# Varying a nanobody against 4a-hydroxytetrahydrobiopterin dehydratase

The target is 4a-hydroxytetrahydrobiopterin dehydratase from Oceanospirillales.

Target sequence: MSQCLEETALQTALAAMPGWEHLLVDGADAIGKCWHFADFAGAFRMAEQVAALAEERNHHPRMTVDWGKLTILWWSHEAGGVTSADLQMAQGCDAISG

Starting nanobody, numbered sequentially along the chain: QVQLVESGGGLAKPGGSLRLSCVATGTVSSIFAMGWYRQAPGKDRELVAEIFVKGWIFYADSVKGRFTISRDDAKNAVYLQMSDLKSEDTAVYYCNILDRVSRSSTTYFGAYWGQGTRVTVSS

This is the structural model for those sequences.
Amino acid sequence: MSQCLEETALQTALAAMPGWEHLLVDGADAIGKCWHFADFAGAFRMAEQVAALAEERNHHPRMTVDWGKLTILWWSHEAGGVTSADLQMAQGCDAISG
Amino acid sequence: QVQLVESGGGLAKPGGSLRLSCVATGTVSSIFAMGWYRQAPGKDRELVAEIFVKGWIFYADSVKGRFTISRDDAKNAVYLQMSDLKSEDTAVYYCNILDRVSRSSTTYFGAYWGQGTRVTVSS
């Protein structure tokens, strides 16, 4: 069972993950990052790939698709914060975006 | 069809080292990620390390600084160099490959798993 990372562990992990920031979603610790694109279609195409990865790994983010922008937030609802699974998925997003 | 062959497990003493290897054979489209999971008796399988396309790497906190993952794309192989082994590292280690198949508007990921290689760390 995954447990929330302690604050020091979370900050250490984020130092190695460019563009990912610690934030709160409905009172729970989460991590988030934005990507920029030339248009809506580009943002949506990345979101589709992230969705496919999320289905395979059975761990899902909040995604917001705007014109030219994709925002992705990770946290583990049952744990009430950020777990190692969230960090793994975040790195998968970076691999998708290139 | 893809088959994964793991090797390198065995018995080690605390502080010792082992190197796990995993080679994929068969038809692979585009390997997106390769990694190692482990499962100790009575526990859930956990991610140990994963290396993604373009070189992104994840390590579980419990193994950072002690384990190093690497991949050889020419051989479709992934390796785990385990150093400073502890009794808590005792588990069956499973190789995992995530293959990405994309068609114009649809992406799929297919996961392949090895049969596992046992690592035992004891005095």

Every structure and effect on binding described here is a computer prediction rather than a measurement.

## CDR3 and CDR2 on the target's helices

The first variant makes two replacements in CDR3, L to I at position 98 and F to Q at position 109. It is a far poorer predicted binder than the starting design. Originally, binder L98 rests against target E56 and R57, while F109 covers target A52, L53 and E56. The variant cannot be placed reliably on the target. Trading an aromatic ring for a polar amide may leave that partly hydrophobic surface uncovered, although the two replacements are not tested separately.

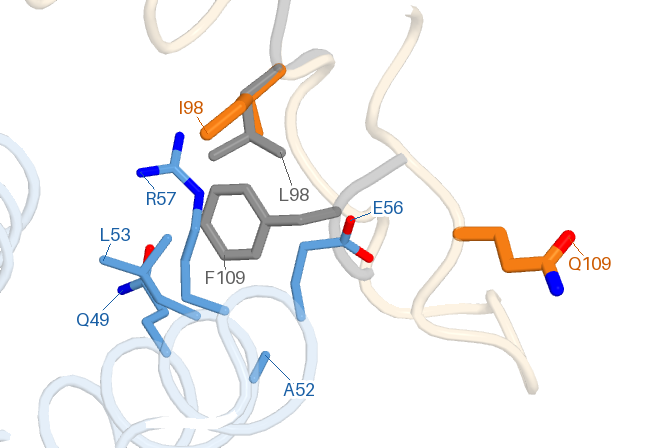
F109Q and L98I, laid onto the earlier design's pose near target A52, L53, E56 and R57, with old side chains gray, new ones orange and target residues blue. Here and below, any dashes link polar atoms that lie close in one sampled model; the text follows the consensus of the predictions, so the two can differ.

Next come F to L at position 58, in CDR2, and G to K at position 110, in CDR3. Computed binding goes up, making this the best design so far. The smaller leucine keeps the ring's contacts with target L87 and Q88 but no longer reaches S84. Binder K110 brushes target E56, where its positive charge may help. The gain comes despite lost hydrogen bonds from binder Y37 to target R57 and from binder T107 to target E48, so the contacts explain it only in part.

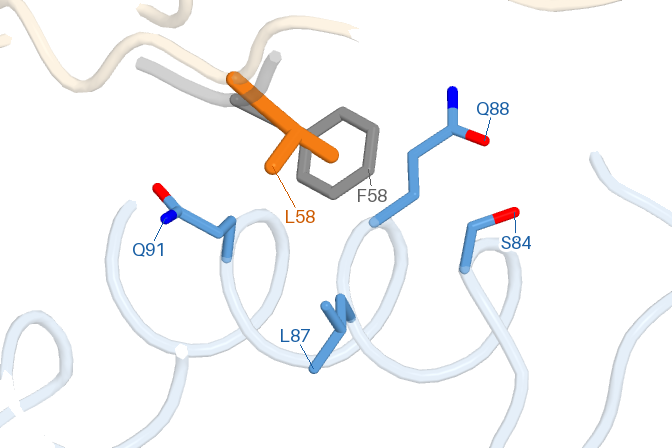
F58L beside target S84, L87, Q88 and Q91.

With E to D at position 50, in CDR2, and F to Y at position 109, the modelled interaction gets weaker. The shorter D50 retains the salt bridge to target R57 and the hydrogen bond to Q88. Y109 still covers target A52, L53 and E56 but loses I96, which F109 now reaches. Elsewhere, binder N96 and L98 gain contact with target R57, while binder T107 leaves target Q49. The hydroxyl may suit this hydrophobic spot poorly, or the shorter acid may pull the interface out of line.

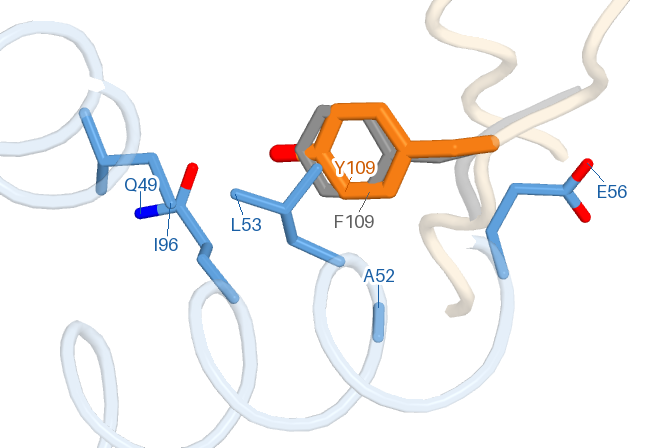
F109Y with target Q49, A52, L53, E56 and I96.

Back on the best design so far, L to P at position 98 and S to R at position 105 are predicted to weaken binding greatly. Binder L98 had been lying against target E56, with S105 just grazing E48, and now no convincing bound arrangement emerges. Proline restricts the backbone and removes an amide hydrogen, so it could distort the base of CDR3. The bulky arginine may also contribute.

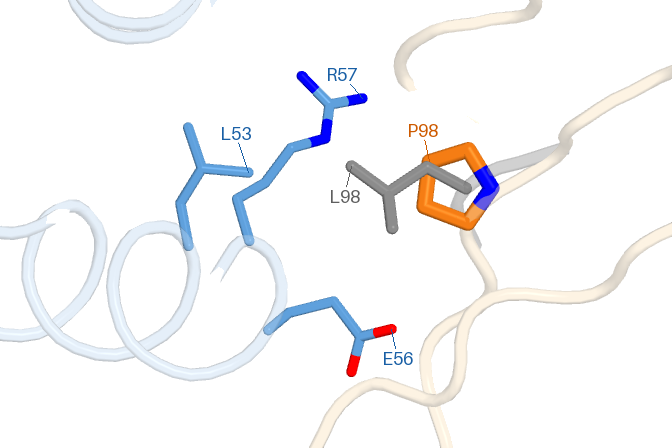
L98P, laid onto the earlier design's pose, near target L53, E56 and R57.

## CDR2 at the target's C-terminus, and the middle of CDR3

The next variant pairs K to P at position 54, in CDR2, with S to G at position 105. The predicted effect is strongly negative, and the complex has no dependable placement. Binder K54 had donated a hydrogen bond to the backbone of target G98, the last residue of the chain. Proline cannot do that and may bend CDR2 unfavorably, while glycine could loosen CDR3.

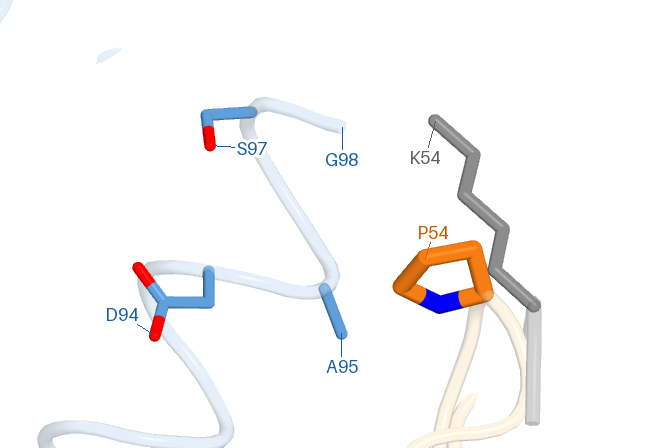
K54P, laid onto the earlier design's pose, near target D94, A95, S97 and G98.

Combining K to N at position 54 with V to F at position 101, in CDR3, gives a better predicted binder and a new best design so far. N54 gives up the bond to target G98 and settles against A95, so that bond appears dispensable. Binder W56 shifts from target A95 toward P18 and Q91, binder L98 leaves target E56, and binder R100 loses a hydrogen bond to target Q49. Position 101 makes no lasting contact before or after. A better seating of CDR2 is plausible, though an indirect effect of F101 is possible too.

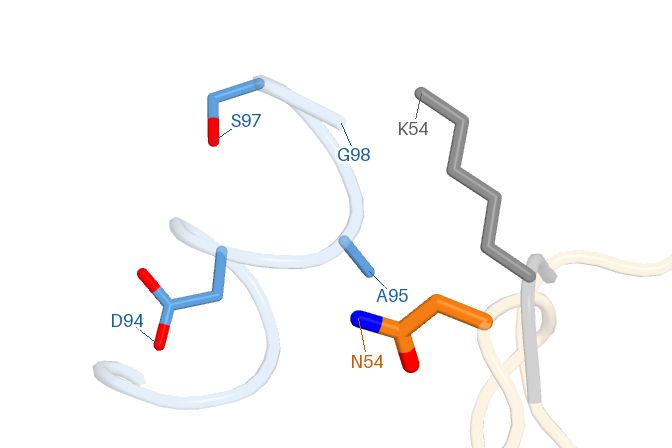
K54N beside target D94, A95, S97 and G98.

Two neighbors in CDR3 change next, T to R at position 106 and T to P at position 107. The modelled interaction gets stronger, and both replacements are carried forward. Binder T106 had no stable partner, whereas R106 brings a positive charge to the edge of target E48. P107 keeps the threonine's contact with target Q49 and also rests on E48. Charge pairing and a stiffer loop are both possible reasons.

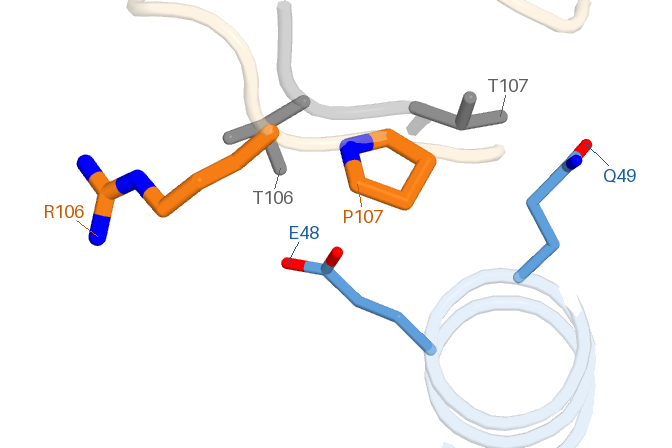
T106R and T107P next to target E48 and Q49.

## The aromatic contacts and the surface around target R57 and Q88

F to G at position 32, in CDR1, together with E to D at position 50, sends computed binding sharply down. Binder F32 had spanned target L53, G92, A95 and I96, a hydrophobic patch shared between two helices. Glycine has no side chain to cover it, and the variant finds no reliable placement. D50 remained bound in an earlier prediction, which makes the missing ring the likelier cause.

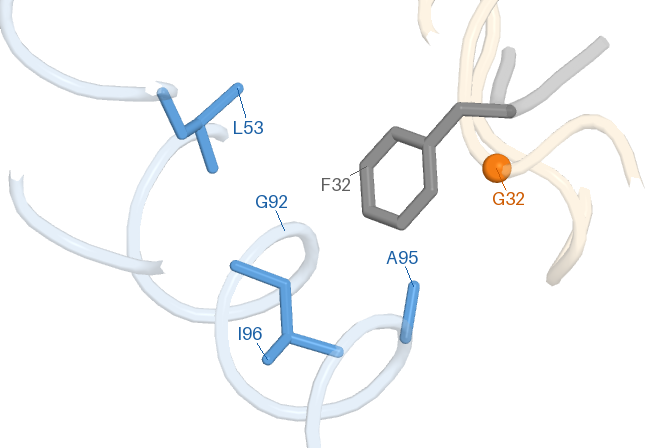
F32G with target L53, G92, A95 and I96.

A variant with Y to D at position 108 and F to N at position 109 is a much poorer predicted binder, with no trustworthy bound structure. Binder Y108 only skimmed target A52, but F109 lay across A52, L53, E56 and I96. As with glutamine, a polar amide probably cannot stand in for that ring. D108 also adds negative charge near a helix that carries target E48 and E56.

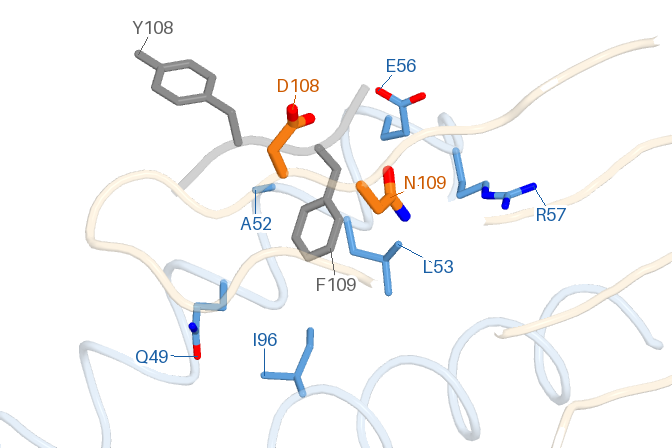
Y108D and F109N near target A52, L53, E56 and I96.

E to D at position 50 now joins L to I at position 98, and the predicted effect is negative. D50 still pairs with target R57 and hydrogen bonds to Q88, and I98 leans on R57 as leucine did. The contacts do not explain the loss, though reach and branching may matter. Since this variant stays in place with I98, the first variant's larger drop more likely came from Q109.

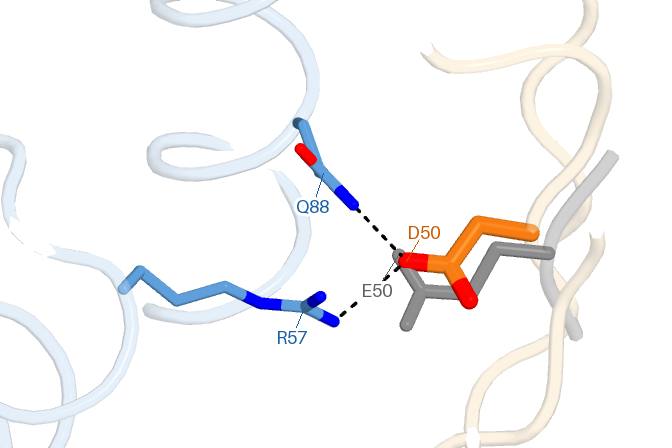
E50D with target R57 and Q88.

Introducing F to A at position 32 and L to R at position 58 is predicted to weaken binding severely, leaving the placement uncertain. Alanine's methyl group is probably too small to cover target L53, G92, A95 and I96 as F32 did. Arginine, meanwhile, puts a long, charged side chain where leucine met target L87 and Q88. Either could account for the result.

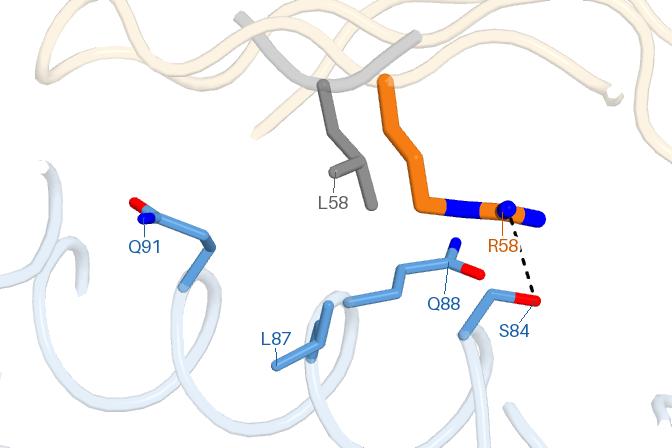
L58R beside target S84, L87, Q88 and Q91.

With L to I at position 58 and R to N at position 100, in CDR3, computed binding goes down. Isoleucine meets target L87 and Q88 just as leucine does. Binder R100 had lightly touched target Q49, A95 and I96, while the shorter asparagine holds no lasting contact. That lost reach may be the cost, although isoleucine's different branching could also matter.

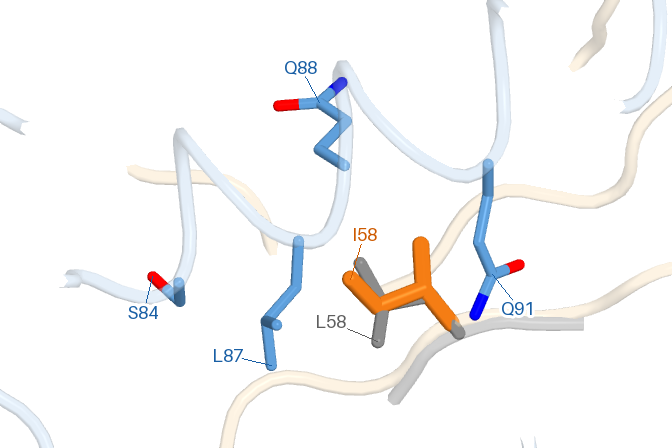
L58I beside target S84, L87, Q88 and Q91.

## The rim of the interface: target Q91, E56 and E48

Three replacements arrive together: V to I at position 53 and W to N at position 56, both in CDR2, and A to S at position 111, in CDR3. They are predicted to strengthen binding, and this becomes the best design so far. Binder I53, like valine, only grazes target A95. Binder N56 exchanges tryptophan's broad contact with target P18, Q91 and D94 for a hydrogen bond to Q91. S111 keeps alanine's backbone hydrogen bond to target E56 and adds one through its hydroxyl. Although binder F32 loses touch with target L53, the new bonds suggest that small polar side chains suit these polar partners.

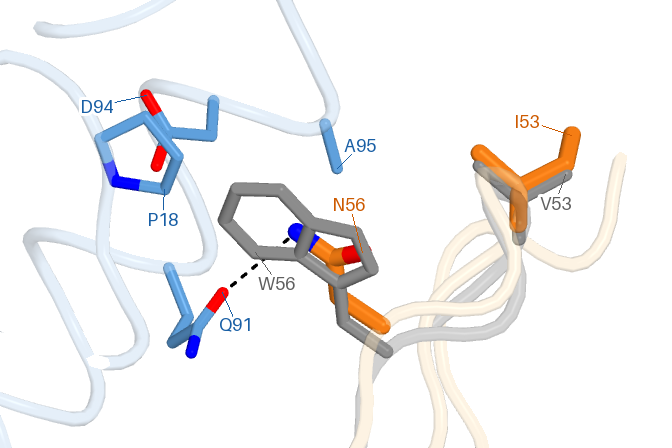
W56N and V53I near target P18, Q91, D94 and A95.

S to D at position 29, in CDR1, plus P to T at position 107 leaves predicted binding about the same, so neither is kept. Position 29 stays clear of the target. T107 holds on to target Q49 and meets E48 through a backbone hydrogen bond in place of proline's packing, while binder R100 loses its restored bond to Q49. Proline therefore seems optional here.

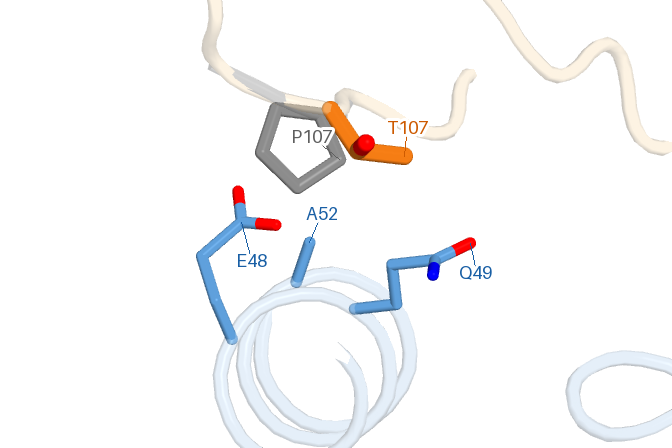
P107T with target E48, Q49 and A52.

Another variant combines N to L at position 56, L to E at position 98 and K to H at position 110. The modelled interaction gets much weaker. Binder L56 touches target Q91 but cannot hydrogen bond to it. Where leucine lightly contacted target L53, E56 and R57, binder E98 forms a salt bridge with R57 but also sits close to the negative E56. H110 grazes E56 as lysine did, probably with less positive charge, and binder F32 regains target L53. Repulsion and the lost hydrogen bond may outweigh the new contacts.

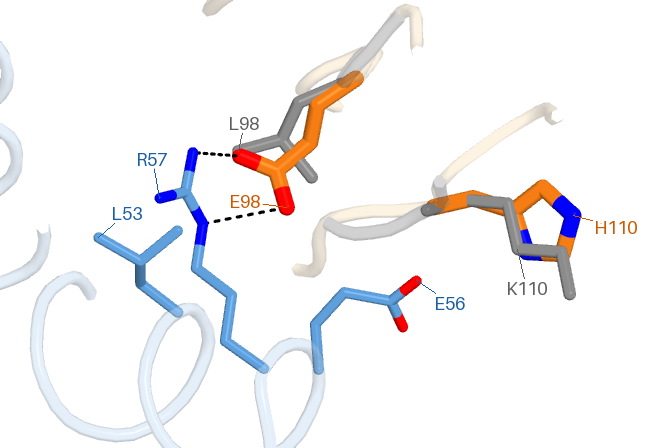
L98E and K110H near target L53, E56 and R57.

R to I at position 106 and Y to F at position 108 make little difference to computed binding, and the best design so far stands. Binder R106 by now forms a salt bridge with target E48, which isoleucine reduces to a glancing contact. F108 skims target A52 as tyrosine did. The salt bridge seems to add little, perhaps because water competes for exposed charges.

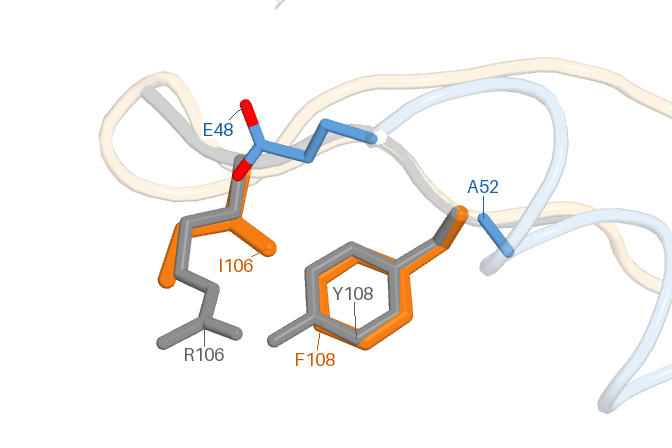
R106I and Y108F near target E48 and A52.

With N to D at position 54 and S to T at position 111, the predicted effect is large and negative. D54 still rests on target A95 and T111 preserves the hydrogen bonding to target E56, but binder N56 loses its bond to target Q91. The new negative charge near target D94 and the C-terminus may unsettle CDR2, or threonine's extra methyl may crowd CDR3. The small change in contacts does not fully explain such a drop.

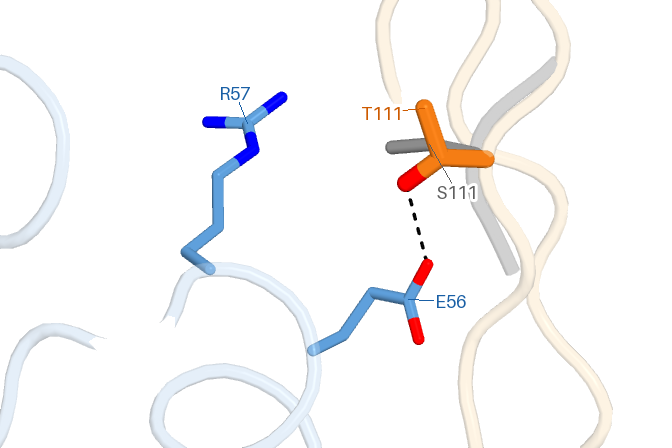
S111T beside target E56 and R57.

## What this target wants from a binder

The best design overall carries I53, N54, N56, L58, F101, R106, P107, K110 and S111. It is a far better predicted binder than the starting nanobody, and its interface is modelled with confidence.

Final sequence: QVQLVESGGGLAKPGGSLRLSCVATGTVSSIFAMGWYRQAPGKDRELVAEIFINGNILYADSVKGRFTISRDDAKNAVYLQMSDLKSEDTAVYYCNILDRFSRSSRPYFKSYWGQGTRVTVSS

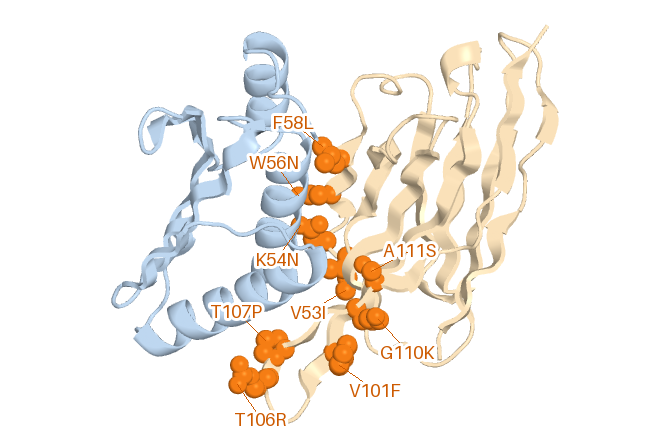
The whole final complex, with the target pale blue, the binder pale orange and side chains that differ from the start as orange spheres.

The predictions favor a hydrophobic center, with binder F32 on target G92, A95 and I96, and binder F109 on target A52, L53, E56 and I96. Binder F52, never varied, adds a ring against target Q91, G92 and A95. Beside this center they favor glutamate at binder position 50 for target R57 and Q88, leucine at 58 for target L87 and Q88, and leucine at 98. Framework residues Y37 and L47, also unchanged, meet target Q88.

At the rim, the predictions favor small, neutral, polar side chains: binder N54 on target A95, N56 bonded to target Q91, and S111 bonded to target E56. Binder R100 is worth retaining for its reach to target Q49, while positions 29 and 106 to 108 appear to allow some variety.

Because replacements came in groups, individual effects remain inferences. Even so, the predictions argue against shrinking binder F32, making position 109 polar, shortening E50, adding charge at 58, or placing proline or an acid at 54 or 98.